A phenylalanine on a strand of the target, a putative HIT family hydrolase from Alphaproteobacteria, marked the binding site, with an acidic helix and a proline-containing loop nearby.

Target sequence: MFKLNERIDNDTFEICELSLCKVLLMNDAQYPWIILVPMIEGMTEMHHIPQEKQAELYKNINQASEIMERLFAPKSLNVAALGNVVSQLHIHVVARFETDIAWPGPIWGQHPAQPYQNDERLNKLKEAFQQLQSRS

Starting minibinder, 82 residues: GSTITTTIEAKAIENGWLVTVRVTTEDGTVEFFFVIPADTEGDEYPVDINVRVRRGDDGDDLDAERRILRVRVDLRELRRQQ

Predicted starting complex, target first:
């Protein structure tokens, strides 16, 4: 039975569920930063995803990446899976700017998180993903 | 019942405060760390955090729900402690 990891659950706000992945906003206002968690029990690495679902995983990553690009117009997107602290498979999609606090380095392990002070970005993301699903 | 206890601890640092917000529920404790700059204006510093709250009796995760809790750090109190 799939269950979201407790640390991921506490550190995020839920945006939506796509066909395969739960989409969550990391509670760090320093970056537009979402993660996708494939809703499959026991997954720790991308290549462990059943072969018949790997295209769907990539589709969900593309859907999320396109929304992040449209909403934030970043200099670059960073897409990564990092399982050393939390082993449950989760894919980061981070909008990066030459002005962000970690540029040009990766965001992980650089600065303490800065929690959101309002729900404006969360609601903007929820609306964008809802529009995507309504058009399908 | 559903009981949420929030504690806020602050430590002065060179240009502000290092703040720890600790939220305790029946599911355990979640801690958040962040910096409030000394030149922050206003009386309060709001932050949003996600917590799980059990419905009804304890110990049943199937009855839990997510709730966004707004925690308000009292800036006047922080400035007084300098």

The binder met this site mainly through its third, fourth and fifth strands. Each variant was made from the best design so far and compared with it. All structures and effects came from computation, and none was measured in an experiment.

## Variant 1: R66V

R66V gave a large predicted loss. On the binder's fifth strand, Arg66 had rested against target Asp9 and formed salt bridges with Asp9 and Glu14. With valine there, the binder could not be placed reliably on the target. A short hydrocarbon side chain probably left this acidic patch without a partner.

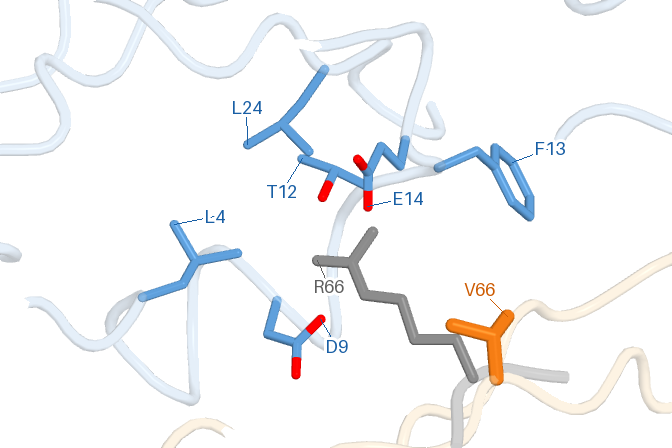
R66V laid onto the earlier pose, with the old side chain gray, the new one orange and target residues, including Asp9 and Glu14, blue. These views use one predicted model apiece and draw its polar contacts as dashes; the text counts only contacts that most of the models share.

## Variant 2: V47L/R66N

V47L/R66N was predicted to destabilize the complex severely. Binder Val47, on the fourth strand, had lain against target Pro115, and no dependable model emerged to show how leucine would fit. Asparagine at position 66 lacked arginine's charge and reach, a plausible cause, although the two mutations could not be separated.

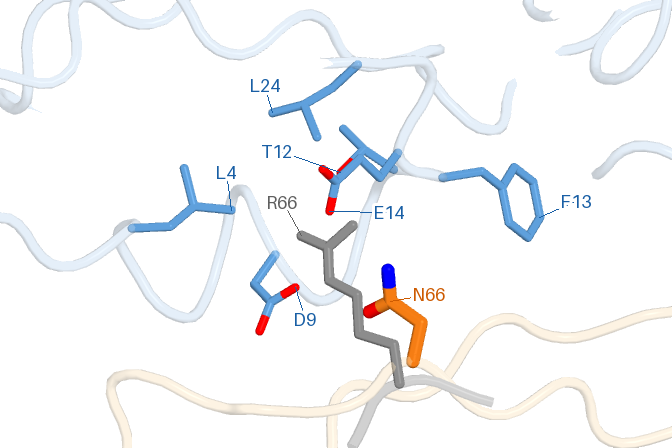
R66N overlaid on the earlier pose, near target Asp9, Thr12 and Glu14.

## Variant 3: F32K

With F32K, the design ranked far worse. Binder Phe32, on the third strand, had only grazed target Asn10 and Asp11, yet its replacement left the binding arrangement uncertain. Such faint contacts did not explain the size of the loss.

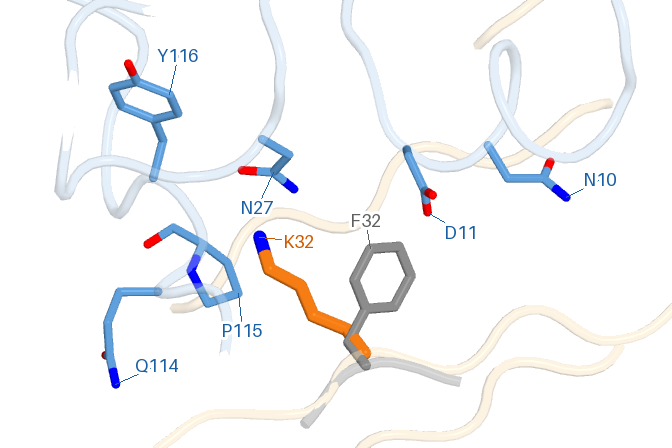
F32K superimposed on the earlier pose, beside target Asn10, Asp11 and Pro115.

## Variant 4: Y45L/P46E

Y45L/P46E was expected to reduce affinity sharply. On the binder's fourth strand, Tyr45 had leaned on target Gln117, and the backbone of Pro46 had hydrogen-bonded to the same residue. The variant yielded no trustworthy placement. Losing the broad ring or proline's backbone restraint could have been responsible, and the starting design was kept.

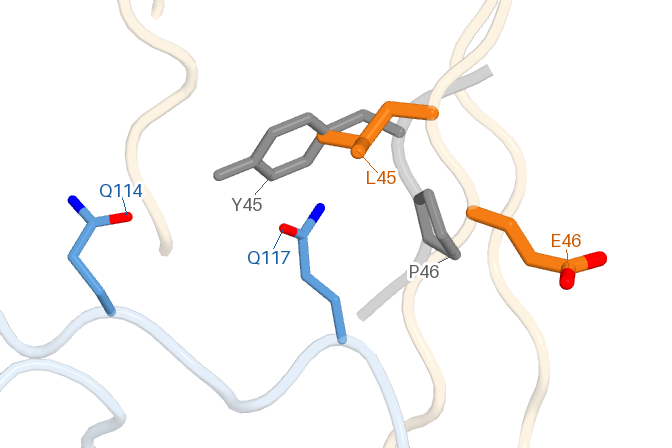
Y45L/P46E laid onto the earlier pose, with target Gln114 and Gln117.

## Variant 5: D48L

D48L produced a large predicted gain. Binder Asp48, on the fourth strand, had touched target Phe13 while its backbone hydrogen-bonded to target Asn27 and the backbone of Tyr116. Leucine preserved all of this and added packing against target Tyr116, Asn118 and Asp119. A nonpolar side chain probably suited the aromatic neighbors better than a carboxylate, which is costly to remove from water and could be repelled by Asp119. This became the best design so far.

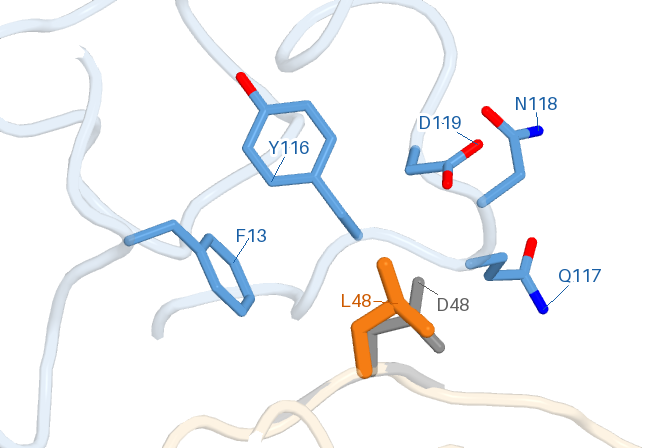
D48L among target Phe13, Tyr116, Asn118 and Asp119.

## Variant 6: L48G

The L48G variant was predicted to bind far more weakly. Glycine removed the side chain that had fitted against target Phe13, Tyr116, Asn118 and Asp119, and no reliable complex was obtained. Backbone hydrogen bonds remained chemically possible, so lost packing or a more flexible strand seemed the likely cause. Binder Leu48 stayed.

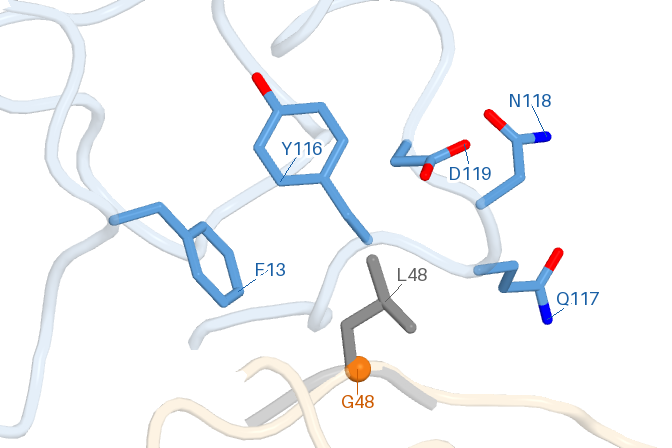
L48G beside target Phe13, Tyr116 and Asp119.

## Variant 7: D27L/A64Y

D27L/A64Y ranked better, and both mutations were carried forward. Neither binder Asp27, in a loop, nor Ala64, on the fifth strand, had made a lasting target contact. Leu27 made none either, while Tyr64 brushed target Asp9. Binder Asn50 lost its hydrogen bond to the backbone of target Thr12. These small changes did not clearly explain the gain, and neither mutation could be credited alone.

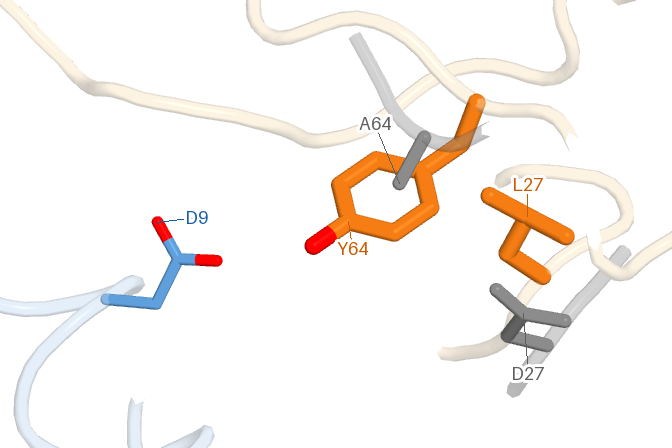
D27L/A64Y, with target Asp9.

## Variant 8: F34I

A predicted loss followed from F34I. On the binder's third strand, both Phe34 and its replacement sat against target Pro115. A flat aromatic face may have matched the proline ring better than a branched chain did. Binder Arg52 also ceased to lie near the like charge of target Lys3, but any relief was evidently insufficient.

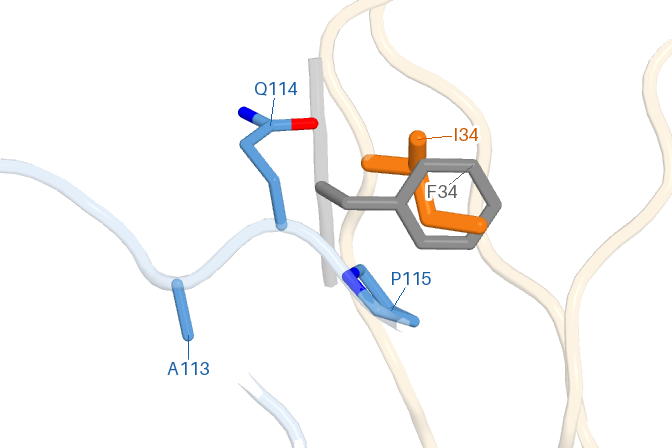
F34I next to target Ala113, Gln114 and Pro115.

## Variant 9: F34D/I49P

F34D/I49P was predicted to destabilize the complex greatly. Binder Phe34 had covered target Pro115, and Ile49, on the fourth strand, had lightly touched target Phe13 and Asn27. The variant had no well-defined bound position. Aspartate put a charge at a nonpolar contact, and proline may have disrupted the strand's hydrogen bonding; either could have sufficed.

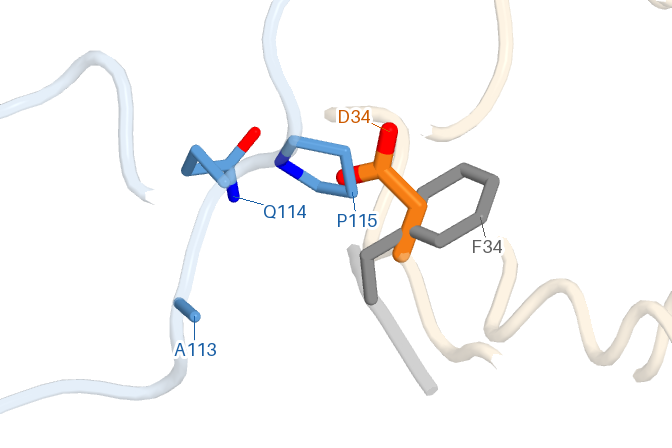
F34D overlaid on the earlier pose, near target Gln114 and Pro115.

## Variant 10: R66H

R66H left the ranking about the same and was not retained. Binder Arg66 had contacted target Asp9 and Glu14, with a salt bridge to Asp9. Histidine stayed against Asp9 and hydrogen-bonded to it, while binder Asn50 regained its bond to the backbone of target Thr12. These polar contacts may have offset the missing salt bridge, though the background had also changed since valine and asparagine were tried.

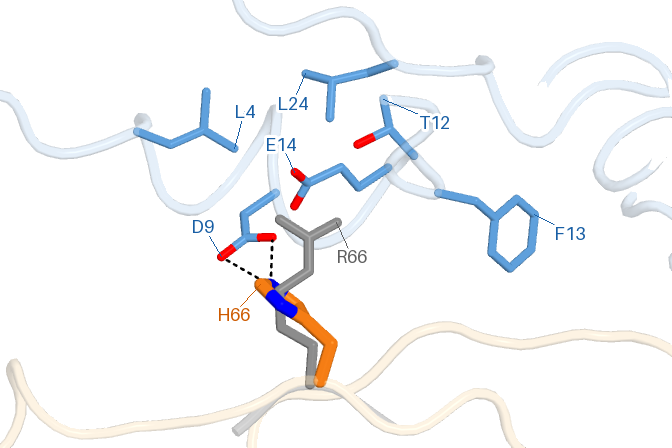
R66H facing target Asp9, Thr12 and Glu14.

## Variant 11: F33T

F33T was expected to enhance affinity and became part of the best design so far. On the third strand, binder Phe33 had skimmed target Ala113, and threonine made similarly faint contact with Pro112 and Ala113. Neighboring binder Phe32, however, now settled against target Asn27 and Pro115, and binder Arg52 was no longer close to target Lys3. The benefit was probably indirect, with the smaller residue letting the strand seat differently.

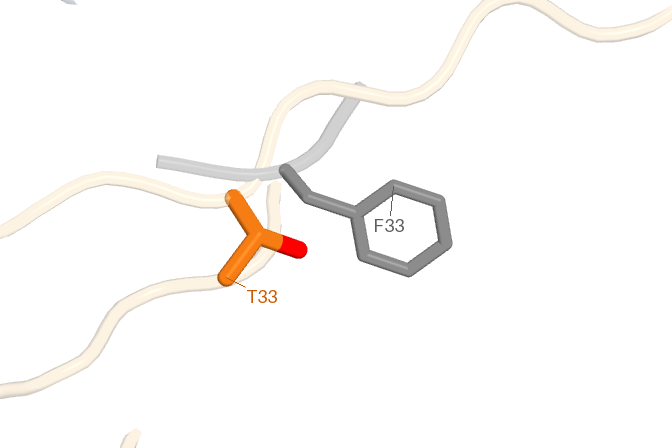
F33T, with no target residue close enough to be drawn.

## Variant 12: Y45L/L48E

Y45L/L48E ranked far worse. Binder Leu45 still met target Gln117, as tyrosine had. Glu48 kept the backbone hydrogen bonds but traded packing on target Tyr116 for Gln117 and brought a negative charge near Asp119. New contacts from binder Val35 to target Pro112 and Gln114, and from binder Asn50 to target Asp9, did not compensate. An unfavorable acid at position 48 would fit the earlier aspartate result, although Y45L may have contributed.

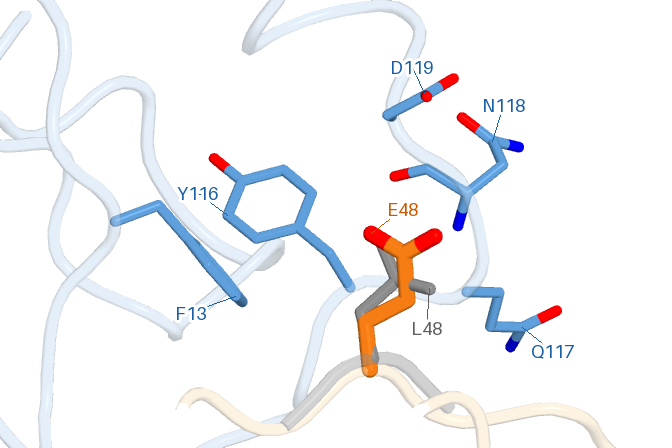
L48E among target Phe13, Tyr116, Gln117 and Asp119.

## Variant 13: L27Y

Predicted affinity was essentially unchanged by L27Y. Leucine and tyrosine in this binder loop both made only glancing contact with target Glu6, which suggested a peripheral position. Leu27 was kept.

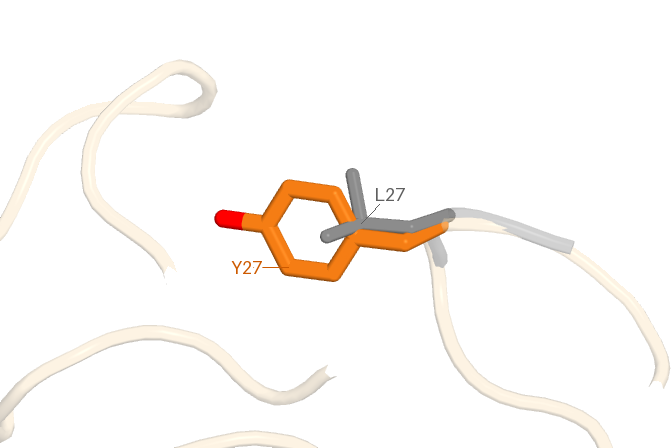
L27Y, with no target residue near enough to appear.

## Variant 14: F32K/P37K

F32K/P37K ranked about level with the best design so far and was not adopted. Binder Phe32 had lain against target Asn27, Ala113 and Pro115. Lysine instead formed a salt bridge with target Asp11 and a hydrogen bond to the backbone of Asn10, apparently a fair exchange. Binder position 37 had no persistent target contact before or after. F32K alone had caused a large predicted loss in the starting design, so the intervening mutations or P37K presumably made it tolerable.

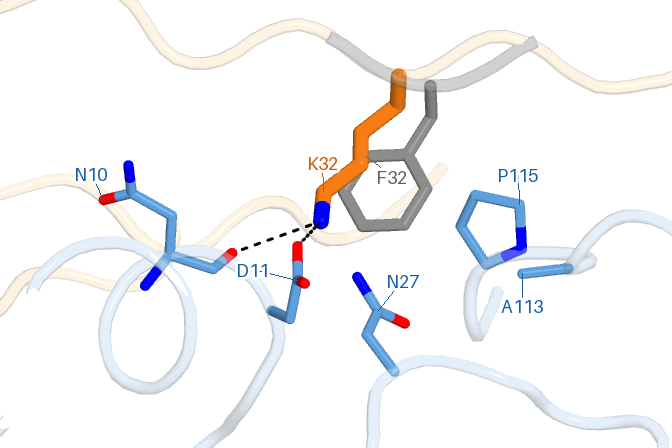
F32K with target Asn10, Asp11, Asn27 and Pro115.

## Variant 15: R52N

With R52N, the design was predicted to bind more weakly. Binder Arg52, on the fourth strand, had stretched along target Glu6 and Asp9, forming a salt bridge with Glu6. Asn52 hydrogen-bonded to Asp9 and, through its backbone, to target Asn10, but no longer reached Glu6. Binder Val30 lost its packing with Asn10, as did binder Phe32 with target Asn27 and Pro115. Together these losses probably outweighed a new salt bridge from binder Arg70 to target Asp119.

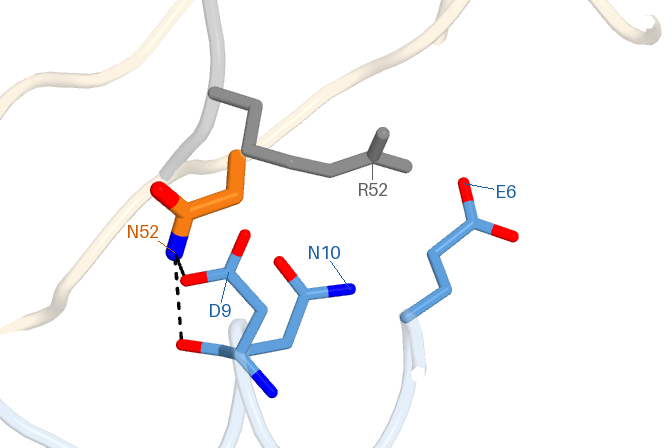
R52N beside target Glu6, Asp9 and Asn10.

## Variant 16: R52K/R66K

R52K/R66K brought neither a predicted gain nor a loss, and the arginines stayed. Binder Lys52 preserved the salt bridge to target Glu6, and Lys66 the one to Asp9, though its links to target Thr12 and Glu14 disappeared. Binder Asn50 lost a hydrogen bond to the Asp9 backbone, while binder Leu48 gained contact with target Gln117. Retaining positive charge on long side chains seemed sufficient here.

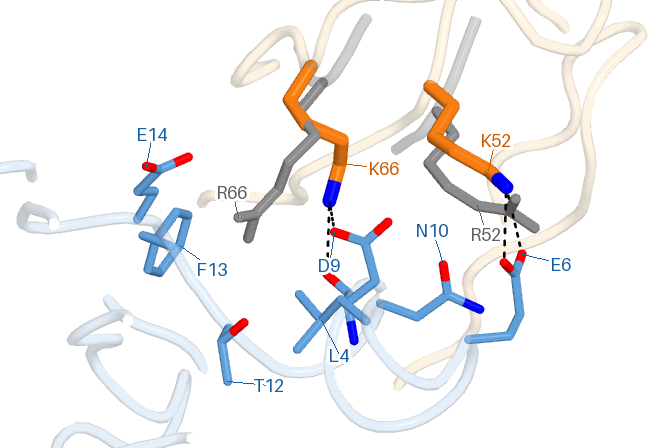
R52K/R66K opposite target Glu6, Asp9, Thr12 and Glu14.

## Variant 17: L48I

L48I was expected to leave affinity much as it was. Isoleucine reproduced leucine's packing against target Phe13, Tyr116, Asn118 and Asp119 and its backbone hydrogen bonds, and binder Asn50 added a hydrogen bond to target Asp9. Nonpolar bulk appeared to matter more than branching, and Leu48 remained.

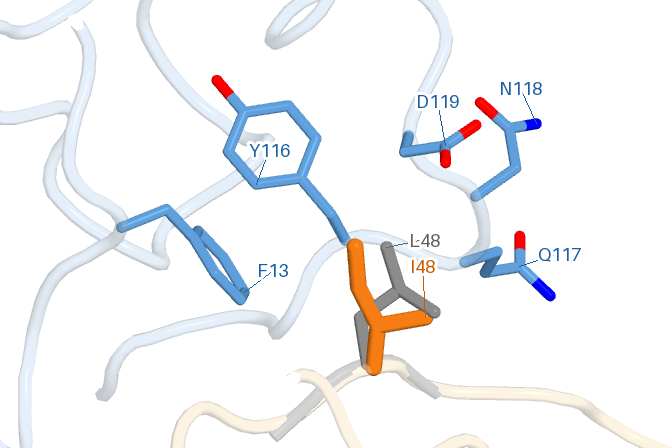
L48I among target Phe13, Tyr116, Asn118 and Asp119.

## The final design and the target's preferences

The best design overall was variant 11, carrying D27L/F33T/D48L/A64Y. It ranked far better than the start, and its interface was modelled with confidence.

Final sequence: GSTITTTIEAKAIENGWLVTVRVTTELGTVEFTFVIPADTEGDEYPVLINVRVRRGDDGDDLDYERRILRVRVDLRELRRQQ

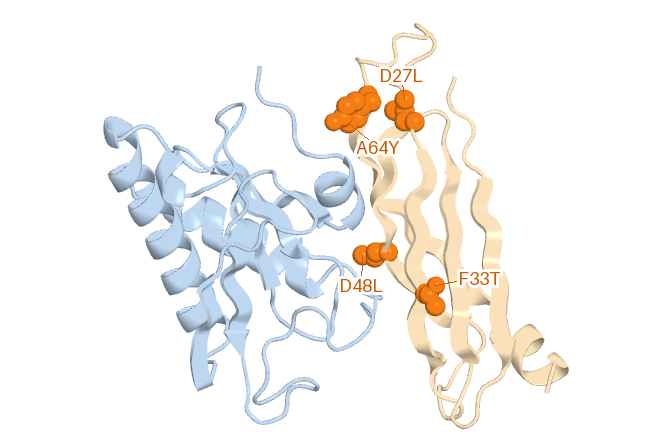
The final complex, with the target pale blue, the binder pale orange and side chains that differ from the start as orange spheres.

The predictions most clearly favored leucine or isoleucine at binder position 48, against target Phe13 and Tyr116, with the backbone bonded to Asn27 and Tyr116. Binder Asn50 and Ile68 also lined Phe13, and Val47 met target Pro115, though none was varied alone. Over Pro115, phenylalanine was preferred to isoleucine at binder position 34. Threonine was preferred to phenylalanine at 33, while position 32 accepted lysine only in a later background. Binder Tyr45 lay against target Gln117 and Tyr64 hydrogen-bonded to target Asp9 in the final model, but their separate contributions stayed unresolved.

Facing target Glu6, Asp9 and Glu14, the predictions favored arginine or lysine at binder positions 52 and 66, with histidine also tolerated at 66. They argued against glycine or aspartate at 48, asparagine at 52 and valine at 66. On the weaker evidence of paired mutations, they also disfavored glutamate at 48, aspartate at 34, leucine at 45, proline at 49 and asparagine at 66.